The binder covers a largely helical surface of a gammaproteobacterial antitoxin Xre/MbcA/ParS-like toxin-binding domain-containing protein. This surface mixes hydrophobic and polar side chains and extends from an N-terminal helix, across a central helix and the loop after it, to the last helix and the C-terminal tail.

Target sequence: MKSEIDIEVAKKLFHKIASEWSLTAAEINALLGGTGDIDDRQLTEEDILKISTIAGIYGALQTLFVDESQWRGWVRKPNSDWNGLSALDVMISGKLEDIQKVRNYLSAWGEQHNL

The binder is an antibody Fv, comprising the variable domains of a heavy chain (HC) and a light chain (LC).

Starting sequences: VH: EVQLLESGGGLVQPGGSLRLSCAASGFFLFGIAMTWVRQAPGKGLEWVSAISWDPSNTYYADSVKGRFTISRDNSKNTLYLQMNSLRAEDTAVYYCAKRQLNGSGIWGQGTMVTVSS VL: QSVLTQPPSASGTPGQSVSISCSGTYSNSENALINWYQQVPGTAPKLLIYANDKRRSGVPDRFSGSKSATSAFLAIGGLQSEDDADYYCSTYDNSLRRELFGGGTKLTVL

Predicted complex (target, then binder):
Amino acid sequence: MKSEIDIEVAKKLFHKIASEWSLTAAEINALLGGTGDIDDRQLTEEDILKISTIAGIYGALQTLFVDESQWRGWVRKPNSDWNGLSALDVMISGKLEDIQKVRNYLSAWGEQHNL
Amino acid sequence: EVQLLESGGGLVQPGGSLRLSCAASGFFLFGIAMTWVRQAPGKGLEWVSAISWDPSNTYYADSVKGRFTISRDNSKNTLYLQMNSLRAEDTAVYYCAKRQLNGSGIWGQGTMVTVSS
Amino acid sequence: QSVLTQPPSASGTPGQSVSISCSGTYSNSENALINWYQQVPGTAPKLLIYANDKRRSGVPDRFSGSKSATSAFLAIGGLQSEDDADYYCSTYDNSLRRELFGGGTKLTVL
């Protein structure tokens, strides 16, 4: 996967996503696999890739759904493809591969419609 | 407020080049599929090009393939259409649009490209 | 080549109903997802109907979409003067990997 997002754009986008998904501090820490404010720490290459992948999920949802109410709520909805877990439940392991699993799920959905 | 604003249109001679810009505000282009659609004066809508949401794929109408290149710059939150080897039949209003699963819900106002000697 | 066909014009008086058809030879009609756009002259198109029959938020409910095996339809009930515009259907052709637009229908309201 190629990353074309610069660090300052990534931070701004992550703050917007965190707000729109109503992420708690605990959820943010779980998602990134670390502690502390994203603005106050030195981001590793893996951190940037996680944030980029999350940004890709956010963008994909806005592409897959026409109405804001549909995409804003999606990450917390139980999903039968994950035995009732939500996408957020899958991602808060903090492992990049689990975040990528959610992104790949949306990619497969979009590929059925050539997005 | 979510908006798209095209620019870079104008009068150009056949064989010339132009680069159209589409600046997004109120949302980030990263992770978003985008499209260009044109409309010749008095004519219907014609799909021109699209870029996929993970930007790994670009798509072009046969009439522009090899001459036009779609791209984006995430740091400037701007979509581009590089148009080379322009022909009279490329004369149109060019719209950028946010592509969604079924259609395009957000469009720019358009920028006019006129290819004439 | 795949084509979406619309009547070039349609007309009605305020209060009447009108239906605009969209048909094509390119796709499996059962799987095609048809969108409808309104374009007021001098402005960008606006998405009215997506996925055959889903009305975009904010579009008046007098606009509706439907699809049969071979054709899609935009129905406009209770015509109003502001409905005087051009209307386009579109679909994504999976085999050609491109979006197709119908030729457009000019709707004249009295």
């Amino acid at each position: 996967m190629k990353s074309e997002i610069d660090i300052e754009v990534a931070k701004k986008l992550f703050h917007k996503i965190a707000s729109e998904w109503s992420l708690t501090a605990a959820e943010i820490n779980a998602l990134l696999g670390g502690t502390g404010d994203i603005d106050d720490r030195q981001l590793t290459e893996e951190d940037i890739l996680k944030i980029s992948t999350i940004a890709g999920i956010y963008g994909a949802l806005q592409t897959l759904f026409v109405d804001e109410s549909q995409w804003r709520g999606w990450v917390r909805k139980p999903n039968s493809d994950w035995n009732g877990l939500s996408a957020l439940d899958v991602m808060i392991s903090g492992k990049l591969e689990d975040i990528q699993k959610v992104r790949n799920y949306l990619s497969a959905w979009g590929e059925q419609h050539n997005l | 407020e979510v908006q798209l604003l095209e620019s870079g249109g104008g009068l150009v001679q056949p064989g010339g080049s132009l680069r159209l810009s589409c600046a997004a505000s109120g949302f980030f282009l990263f992770g978003i599929a985008m499209t260009w659609v044109r409309q010749a004066p008095g004519k219907g809508l014609e799909w021109v090009s699209a870029i996929s949401w993970d930007p790994s794929n670009t798509y072009y109408a046969d009439s522009v393939k090899g001459r036009f290149t779609i791209s984006r710059d995430n740091s400037k939150n701007t979509l581009y259409l590089q148009m080379n080897s322009l022909r009279a039949e490329d004369t149109a209003v060019y719209y950028c649009a946010k592509r969604q699963l079924n259609g395009s819900g957000i469009w720019g106002q358009g920028t006019m490209v006129t290819v004439s000697s | 080549q795949s084509v979406l066909t619309q009547p070039p014009s349609a007309s009605g008086t305020p209060g009447q109903s009108v239906s605009i058809s969209c048909s094509g030879t390119y796709s499996n009609s059962e799987n095609a997802l048809i969108n409808w756009y309104q374009q007021v002259p001098g402005t960008a198109p606006k998405l009215l109907i997506y996925a055959n029959d889903k009305r975009r938020s904010g579009v008046p409910d007098r606009f509706s979409g439907s699809k049969s095996a071979t054709s899609a339809f935009l129905a406009i009930g209770g015509l109003q003067s502001e409905d005087d515009a051009d209307y386009y259907c579109s679909t994504y052709d999976n085999s050609l990997r491109r979006e197709l637009f119908g030729g457009g229908t000019k709707l004249t309201v009295l």

Numbering is sequential along each chain, and residues without an HC or LC label belong to the target. Each candidate is made from and compared with the reference, the best design up to that point. All structures and outcomes below come from computation, and however plausible, none has been confirmed by measurement.

## LC Asn94Gln

LC Asn94Gln, in CDR-L3, leaves predicted binding about the same and is not kept. The asparagine hydrogen-bonds to Asn114 in the target's tail, whereas the longer glutamine only grazes Gln112 and Asn114. New hydrogen bonds from HC Trp53 and HC Arg99 to the tail's backbone may offset the loss.

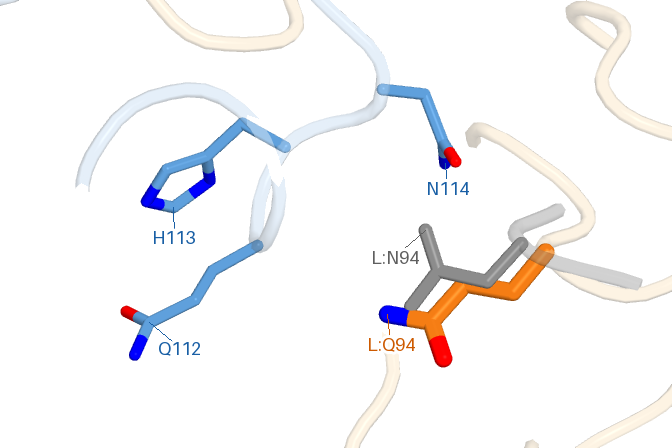
LC Asn94Gln, with the old side chain in gray, the new one in orange, and target Gln112, His113 and Asn114 in blue. Each close-up shows one of several predicted models, with close polar atoms joined by dashes; the text goes by what most predictions agree on, which may be fewer bonds.

## HC Ser52Tyr

With HC Ser52Tyr, in CDR-H2, predicted binding is much weaker. The serine scarcely reaches Leu115; the tyrosine rests against it, but HC Arg99 loses its hydrogen bond to the Asn114 backbone. A bulky ring here may displace the tail, and the serine stays.

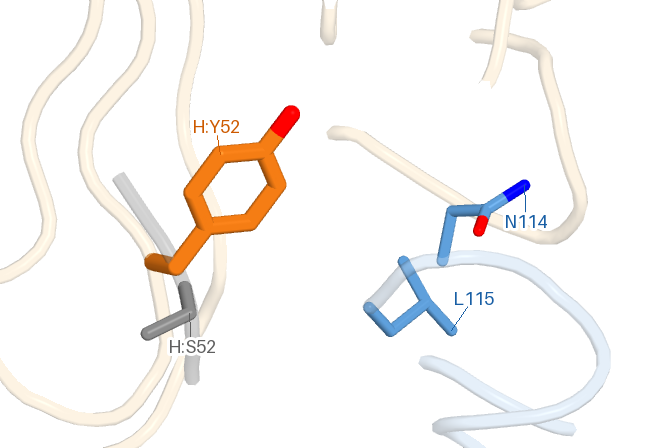
HC Ser52Tyr beside target Asn114 and Leu115.

## LC Tyr50Pro

The framework substitution LC Tyr50Pro weakens predicted binding and is discarded. The tyrosine lies against Val66, in the loop after the central helix, while proline makes no lasting target contact. The likely cost is the uncovering of this hydrophobic side chain, although proline may also strain the local backbone.

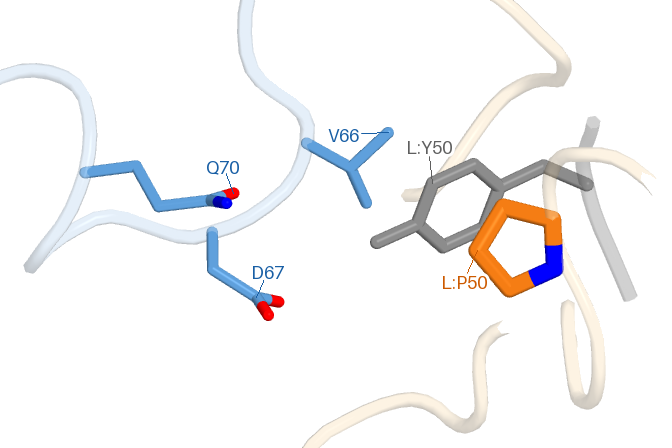
LC Tyr50Pro with target Val66, Asp67 and Gln70.

## HC Leu101Tyr and LC Arg97Lys

Pairing HC Leu101Tyr in CDR-H3 with LC Arg97Lys in CDR-L3 strengthens predicted binding, and this candidate becomes the reference. HC Tyr101 preserves the backbone hydrogen bond with Thr63 and the packing against Leu64 and Leu115, and exchanges His113 for Trp109. LC Lys97 gives up the arginine's glancing contact with Asn114.

Elsewhere, HC Trp53 leaves Leu115, and the hydrogen bonds from HC Lys98 to Gln62 and HC Arg99 to Asn114 disappear. The aromatic ring may fill the hydrophobic patch well enough to compensate, but the effects of the two substitutions cannot be separated.

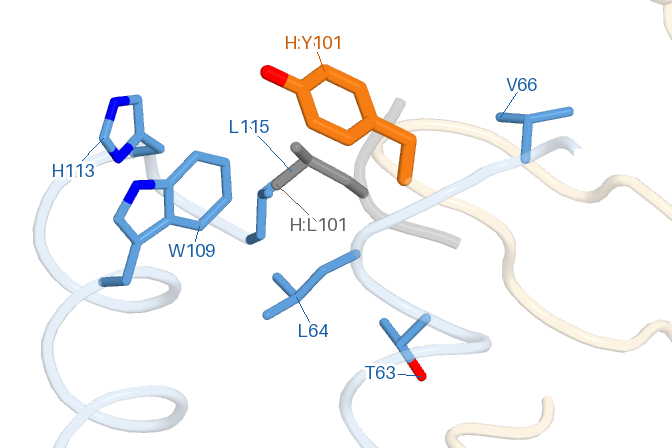
HC Leu101Tyr among target Thr63, Leu64, Trp109, His113 and Leu115.

## HC Trp53Tyr and HC Asp54Glu

The adjacent CDR-H2 substitutions HC Trp53Tyr and HC Asp54Glu give stronger predicted binding, and both are carried forward. Like the tryptophan, HC Tyr53 covers Ala60, Thr63 and Leu64. In place of packing against Arg103 and Ser107, it hydrogen-bonds through its backbone to Arg103 and through its hydroxyl to the Leu115 backbone.

HC Asp54 has no stable partner, whereas glutamate, one methylene longer, forms a salt bridge with Arg103 and both touches and hydrogen-bonds to Ser107. Together these polar links plausibly outweigh the lost contacts of HC Tyr101 with Trp109 and LC Arg56 with Val66.

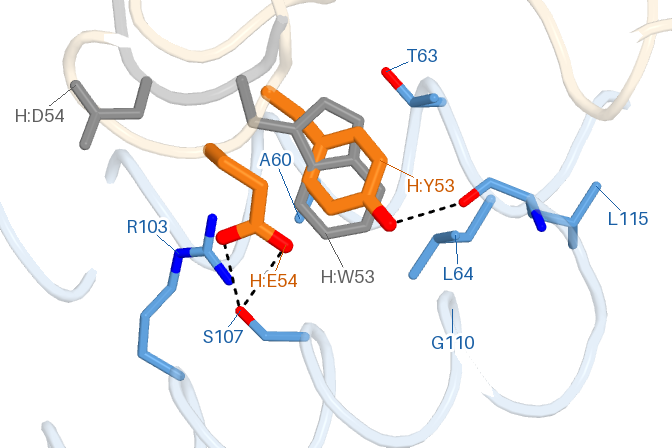
HC Trp53Tyr and HC Asp54Glu with target Ala60, Thr63, Leu64, Arg103, Ser107 and Leu115.

## HC Tyr53Leu

HC Tyr53Leu makes predicted binding weaker, so the reference stands. Leucine still meets Ala60 and Thr63 but loses Leu64 and the hydrogen bonds to Arg103 and Leu115, while the neighbouring HC Glu54 parts from Ser107. Contacts gained at Gln62 and Val66 apparently do not compensate. Hydrophobicity alone seems insufficient at a site where tyrosine bridges the central helix and the tail.

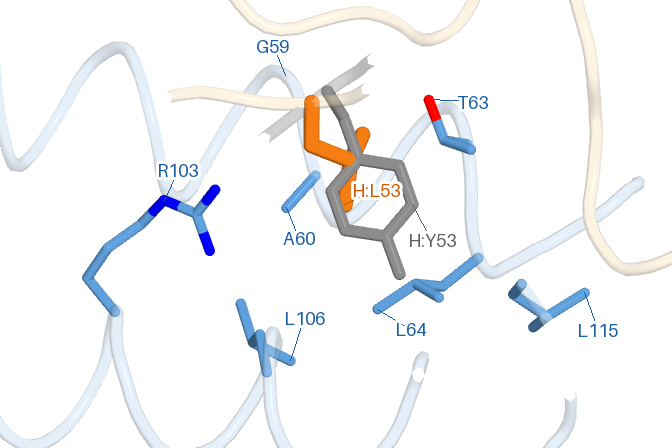
HC Tyr53Leu facing target Ala60, Thr63, Leu64, Arg103 and Leu115.

## HC Tyr101Leu and LC Asn94Lys

When the reversion HC Tyr101Leu is combined with LC Asn94Lys, predicted binding is far weaker, and neither is retained. Leucine keeps the Thr63 backbone bond and the contacts with Leu64 and Leu115, trading Val66 for His113. In the reference, LC Asn94 hydrogen-bonds to Glu111 and lies against Asn114; lysine merely brushes Gln112 and His113. CDR-H2 also loses its hydrogen bonds to Arg103, Ser107 and Leu115, though it bonds to the Leu106 backbone instead. Either substitution could drive this rearrangement.

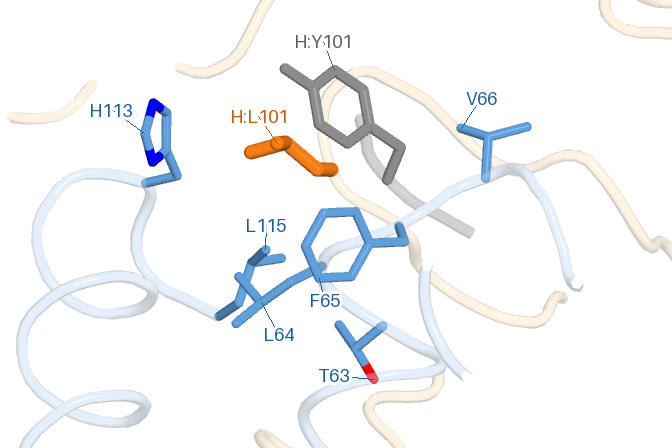
HC Tyr101Leu near target Thr63, Leu64, Val66, His113 and Leu115.

## HC Tyr53Arg and LC Tyr92Ile

The candidate carrying HC Tyr53Arg and LC Tyr92Ile has much weaker predicted binding and is set aside. Arginine, like leucine before it, retains only Ala60 and Thr63, and HC Glu54 again loses Ser107. In CDR-L3, isoleucine fails to replace the tyrosine's contact with Leu115. Releasing that terminal residue from both chains may explain the large effect, as may a positive charge on a mostly nonpolar patch.

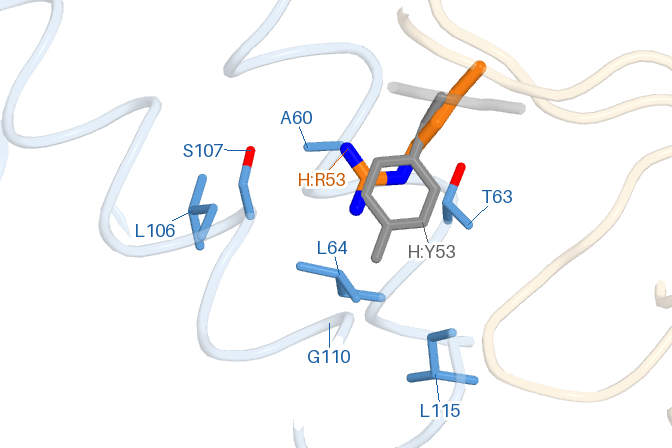
HC Tyr53Arg with target Ala60, Thr63, Leu64, Ser107 and Leu115.

## HC Ile32Val

HC Ile32Val, in CDR-H1, yields stronger predicted binding and enters the reference. Both side chains sit against Gly59 and Gln62, so their own contacts do not explain the gain. Nearby, HC Lys98 acquires a hydrogen bond to the Gln62 backbone, and LC Tyr92 reaches Asn114. The smaller valine may let the antibody settle more comfortably on the central helix.

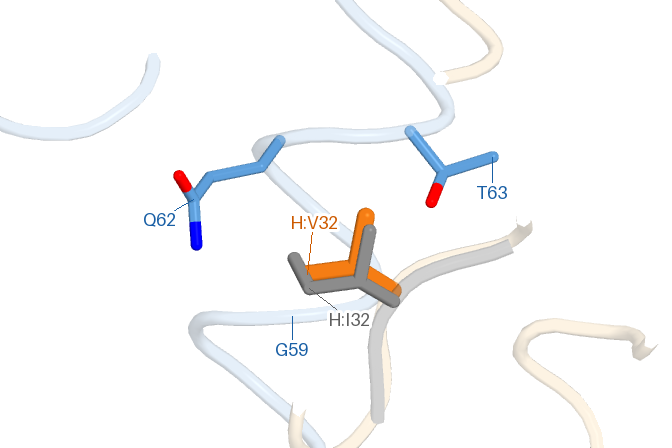
HC Ile32Val against target Gly59, Gln62 and Thr63.

## HC Tyr53Phe and LC Leu33Arg

Together, HC Tyr53Phe and the CDR-L1 substitution LC Leu33Arg weaken predicted binding, and both are dropped. Phenylalanine reproduces the tyrosine's packing and its backbone bond to Arg103 but has no hydroxyl to offer Leu115. LC Arg33 hydrogen-bonds to the His113 backbone, where leucine has no persistent contact, and HC Phe30 loses Ser52. The result is consistent with a useful hydroxyl, although the arginine may carry its own cost.

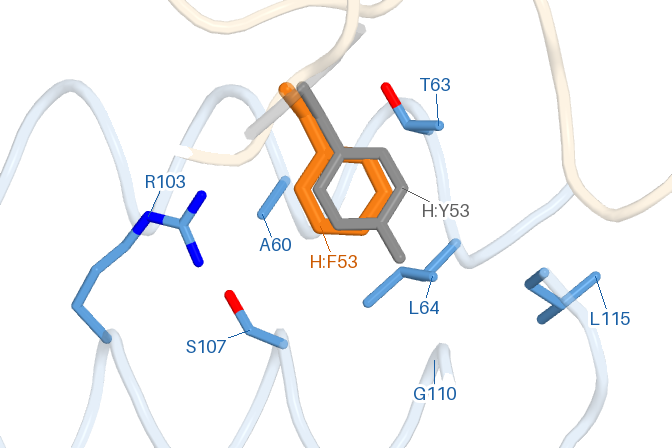
HC Tyr53Phe alongside target Ala60, Thr63, Leu64, Arg103 and Leu115.

## HC Val32Ile and HC Gln100His

With HC Val32Ile and the CDR-H3 substitution HC Gln100His, predicted binding becomes far weaker, leaving the reference in place. Isoleucine contacts Gly59 and Gln62 as valine does. HC Gln100 lightly touches Gln62, Thr63, Phe65, Val66 and Trp71, whereas histidine settles against Val66 alone. HC Tyr53 exchanges its hydrogen bonds to Arg103 and Leu115 for a bond to Leu106 and extra packing, and the HC Glu54 salt bridge breaks. Undoing the earlier valine gain probably explains part of the decline, and histidine may add to it.

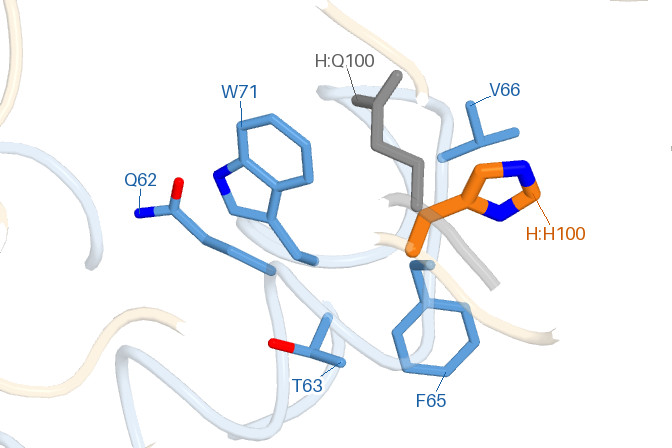
HC Gln100His among target Gln62, Thr63, Phe65, Val66 and Trp71.

## HC Arg99Ile

HC Arg99Ile, in CDR-H3, greatly weakens predicted binding and is not adopted. The long arginine lies against both Thr63 and Leu115, while the short, branched isoleucine only skims Gln62 and Thr63. HC Tyr53 also loses its hydrogen bonds. Although HC Gln100 and HC Tyr101 gain packing, the arginine's reach from helix to tail appears to matter more.

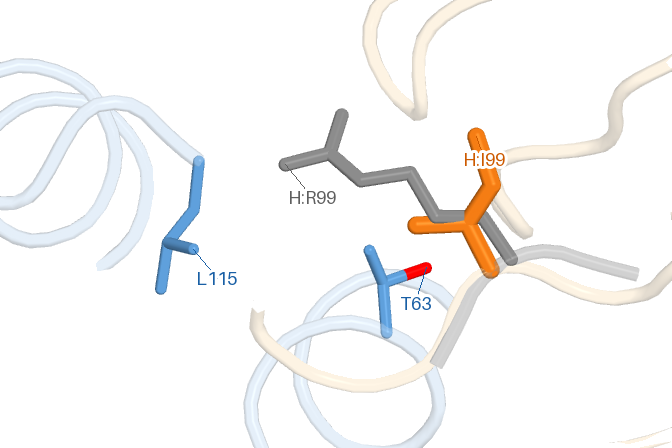
HC Arg99Ile with target Thr63 and Leu115.

## HC Phe30Tyr

After HC Phe30Tyr, in CDR-H1, predicted binding is essentially unchanged, and phenylalanine remains. Either ring covers Ile5, Leu13, Ser52 and Ala55. Tyrosine adds a hydrogen bond to Glu4 but loses Gly56, and HC Arg99 gains a bond to the Leu115 backbone. Such bonds may bring little net benefit if they simply replace bonds to water.

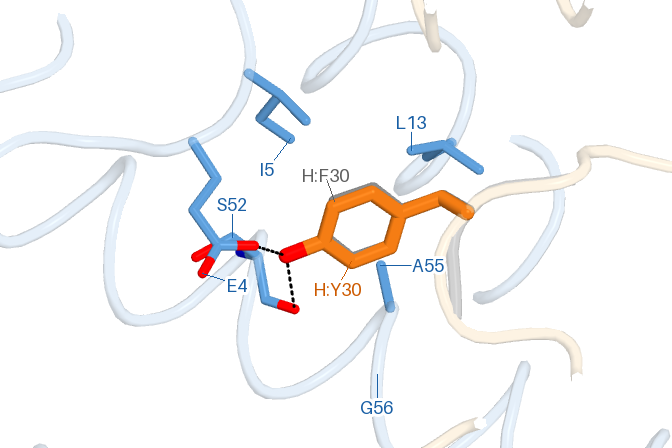
HC Phe30Tyr beside target Glu4, Ile5, Leu13, Ser52, Ala55 and Gly56.

## HC Phe28Trp and HC Gly31Asn

Introducing HC Phe28Trp and HC Gly31Asn into CDR-H1 makes predicted binding much weaker, and the pair is rejected. Tryptophan keeps Leu13 and Lys16, loses Lys12 and hydrogen-bonds through its backbone to Gln62. The glycine sits in light contact with Gly59, Ala60 and Thr63, while asparagine presses against Gly56 and bonds to its backbone. Despite the new bonds, added bulk may crowd the loop against the target, though neither substitution is tested alone.

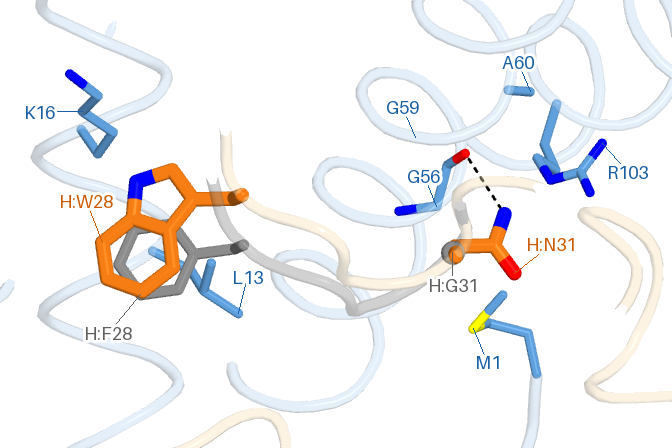
HC Phe28Trp and HC Gly31Asn with target Leu13, Lys16, Gly56, Gly59 and Ala60.

## The resulting interface

The best design overall carries HC Ile32Val, HC Trp53Tyr, HC Asp54Glu, HC Leu101Tyr and LC Arg97Lys. Its predicted binding is far stronger than that of the starting antibody, and its interface is modelled with confidence.

Final sequences: VH: EVQLLESGGGLVQPGGSLRLSCAASGFFLFGVAMTWVRQAPGKGLEWVSAISYEPSNTYYADSVKGRFTISRDNSKNTLYLQMNSLRAEDTAVYYCAKRQYNGSGIWGQGTMVTVSS VL: QSVLTQPPSASGTPGQSVSISCSGTYSNSENALINWYQQVPGTAPKLLIYANDKRRSGVPDRFSGSKSATSAFLAIGGLQSEDDADYYCSTYDNSLKRELFGGGTKLTVL

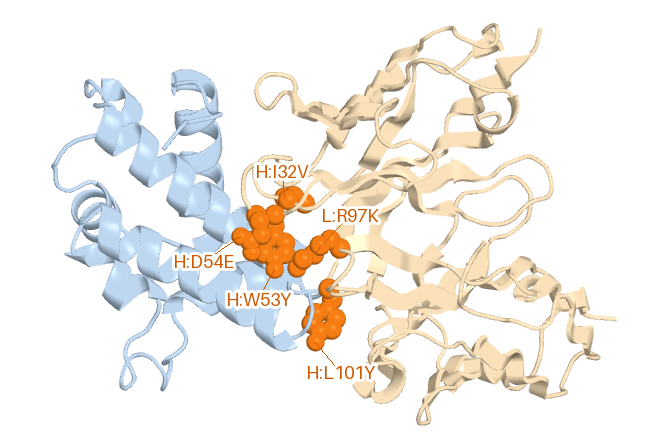
The whole final complex, with the target in pale blue, the binder in pale orange and the side chains that differ from the start as orange spheres.

The predictions favor a binder that holds the central helix and the C-terminal tail together. HC Tyr53 does this with an aromatic ring over Ala60, Thr63 and Leu64 and a hydroxyl directed at Leu115, and HC Arg99 with a long side chain spanning Thr63 and Leu115. An aromatic HC Tyr101 and an acidic HC Glu54 long enough to reach Arg103 also belong to the favored combination, although neither is tested in isolation.

Around this core, HC Phe28 and HC Phe30 supply rings for the patch at Leu13, as LC Tyr50 does for Val66 and LC Tyr92 for the tail. LC Asn94 hydrogen-bonds to Glu111, with which LC Lys97 forms a salt bridge in the final model.

The predictions also favor compact residues at HC Val32, HC Ser52 and possibly HC Gly31. They argue against adding bulk there, against substituting aliphatic side chains for HC Tyr53 or HC Arg99, and against gaining a local contact at the expense of the polar links to Arg103, Ser107 and the tail.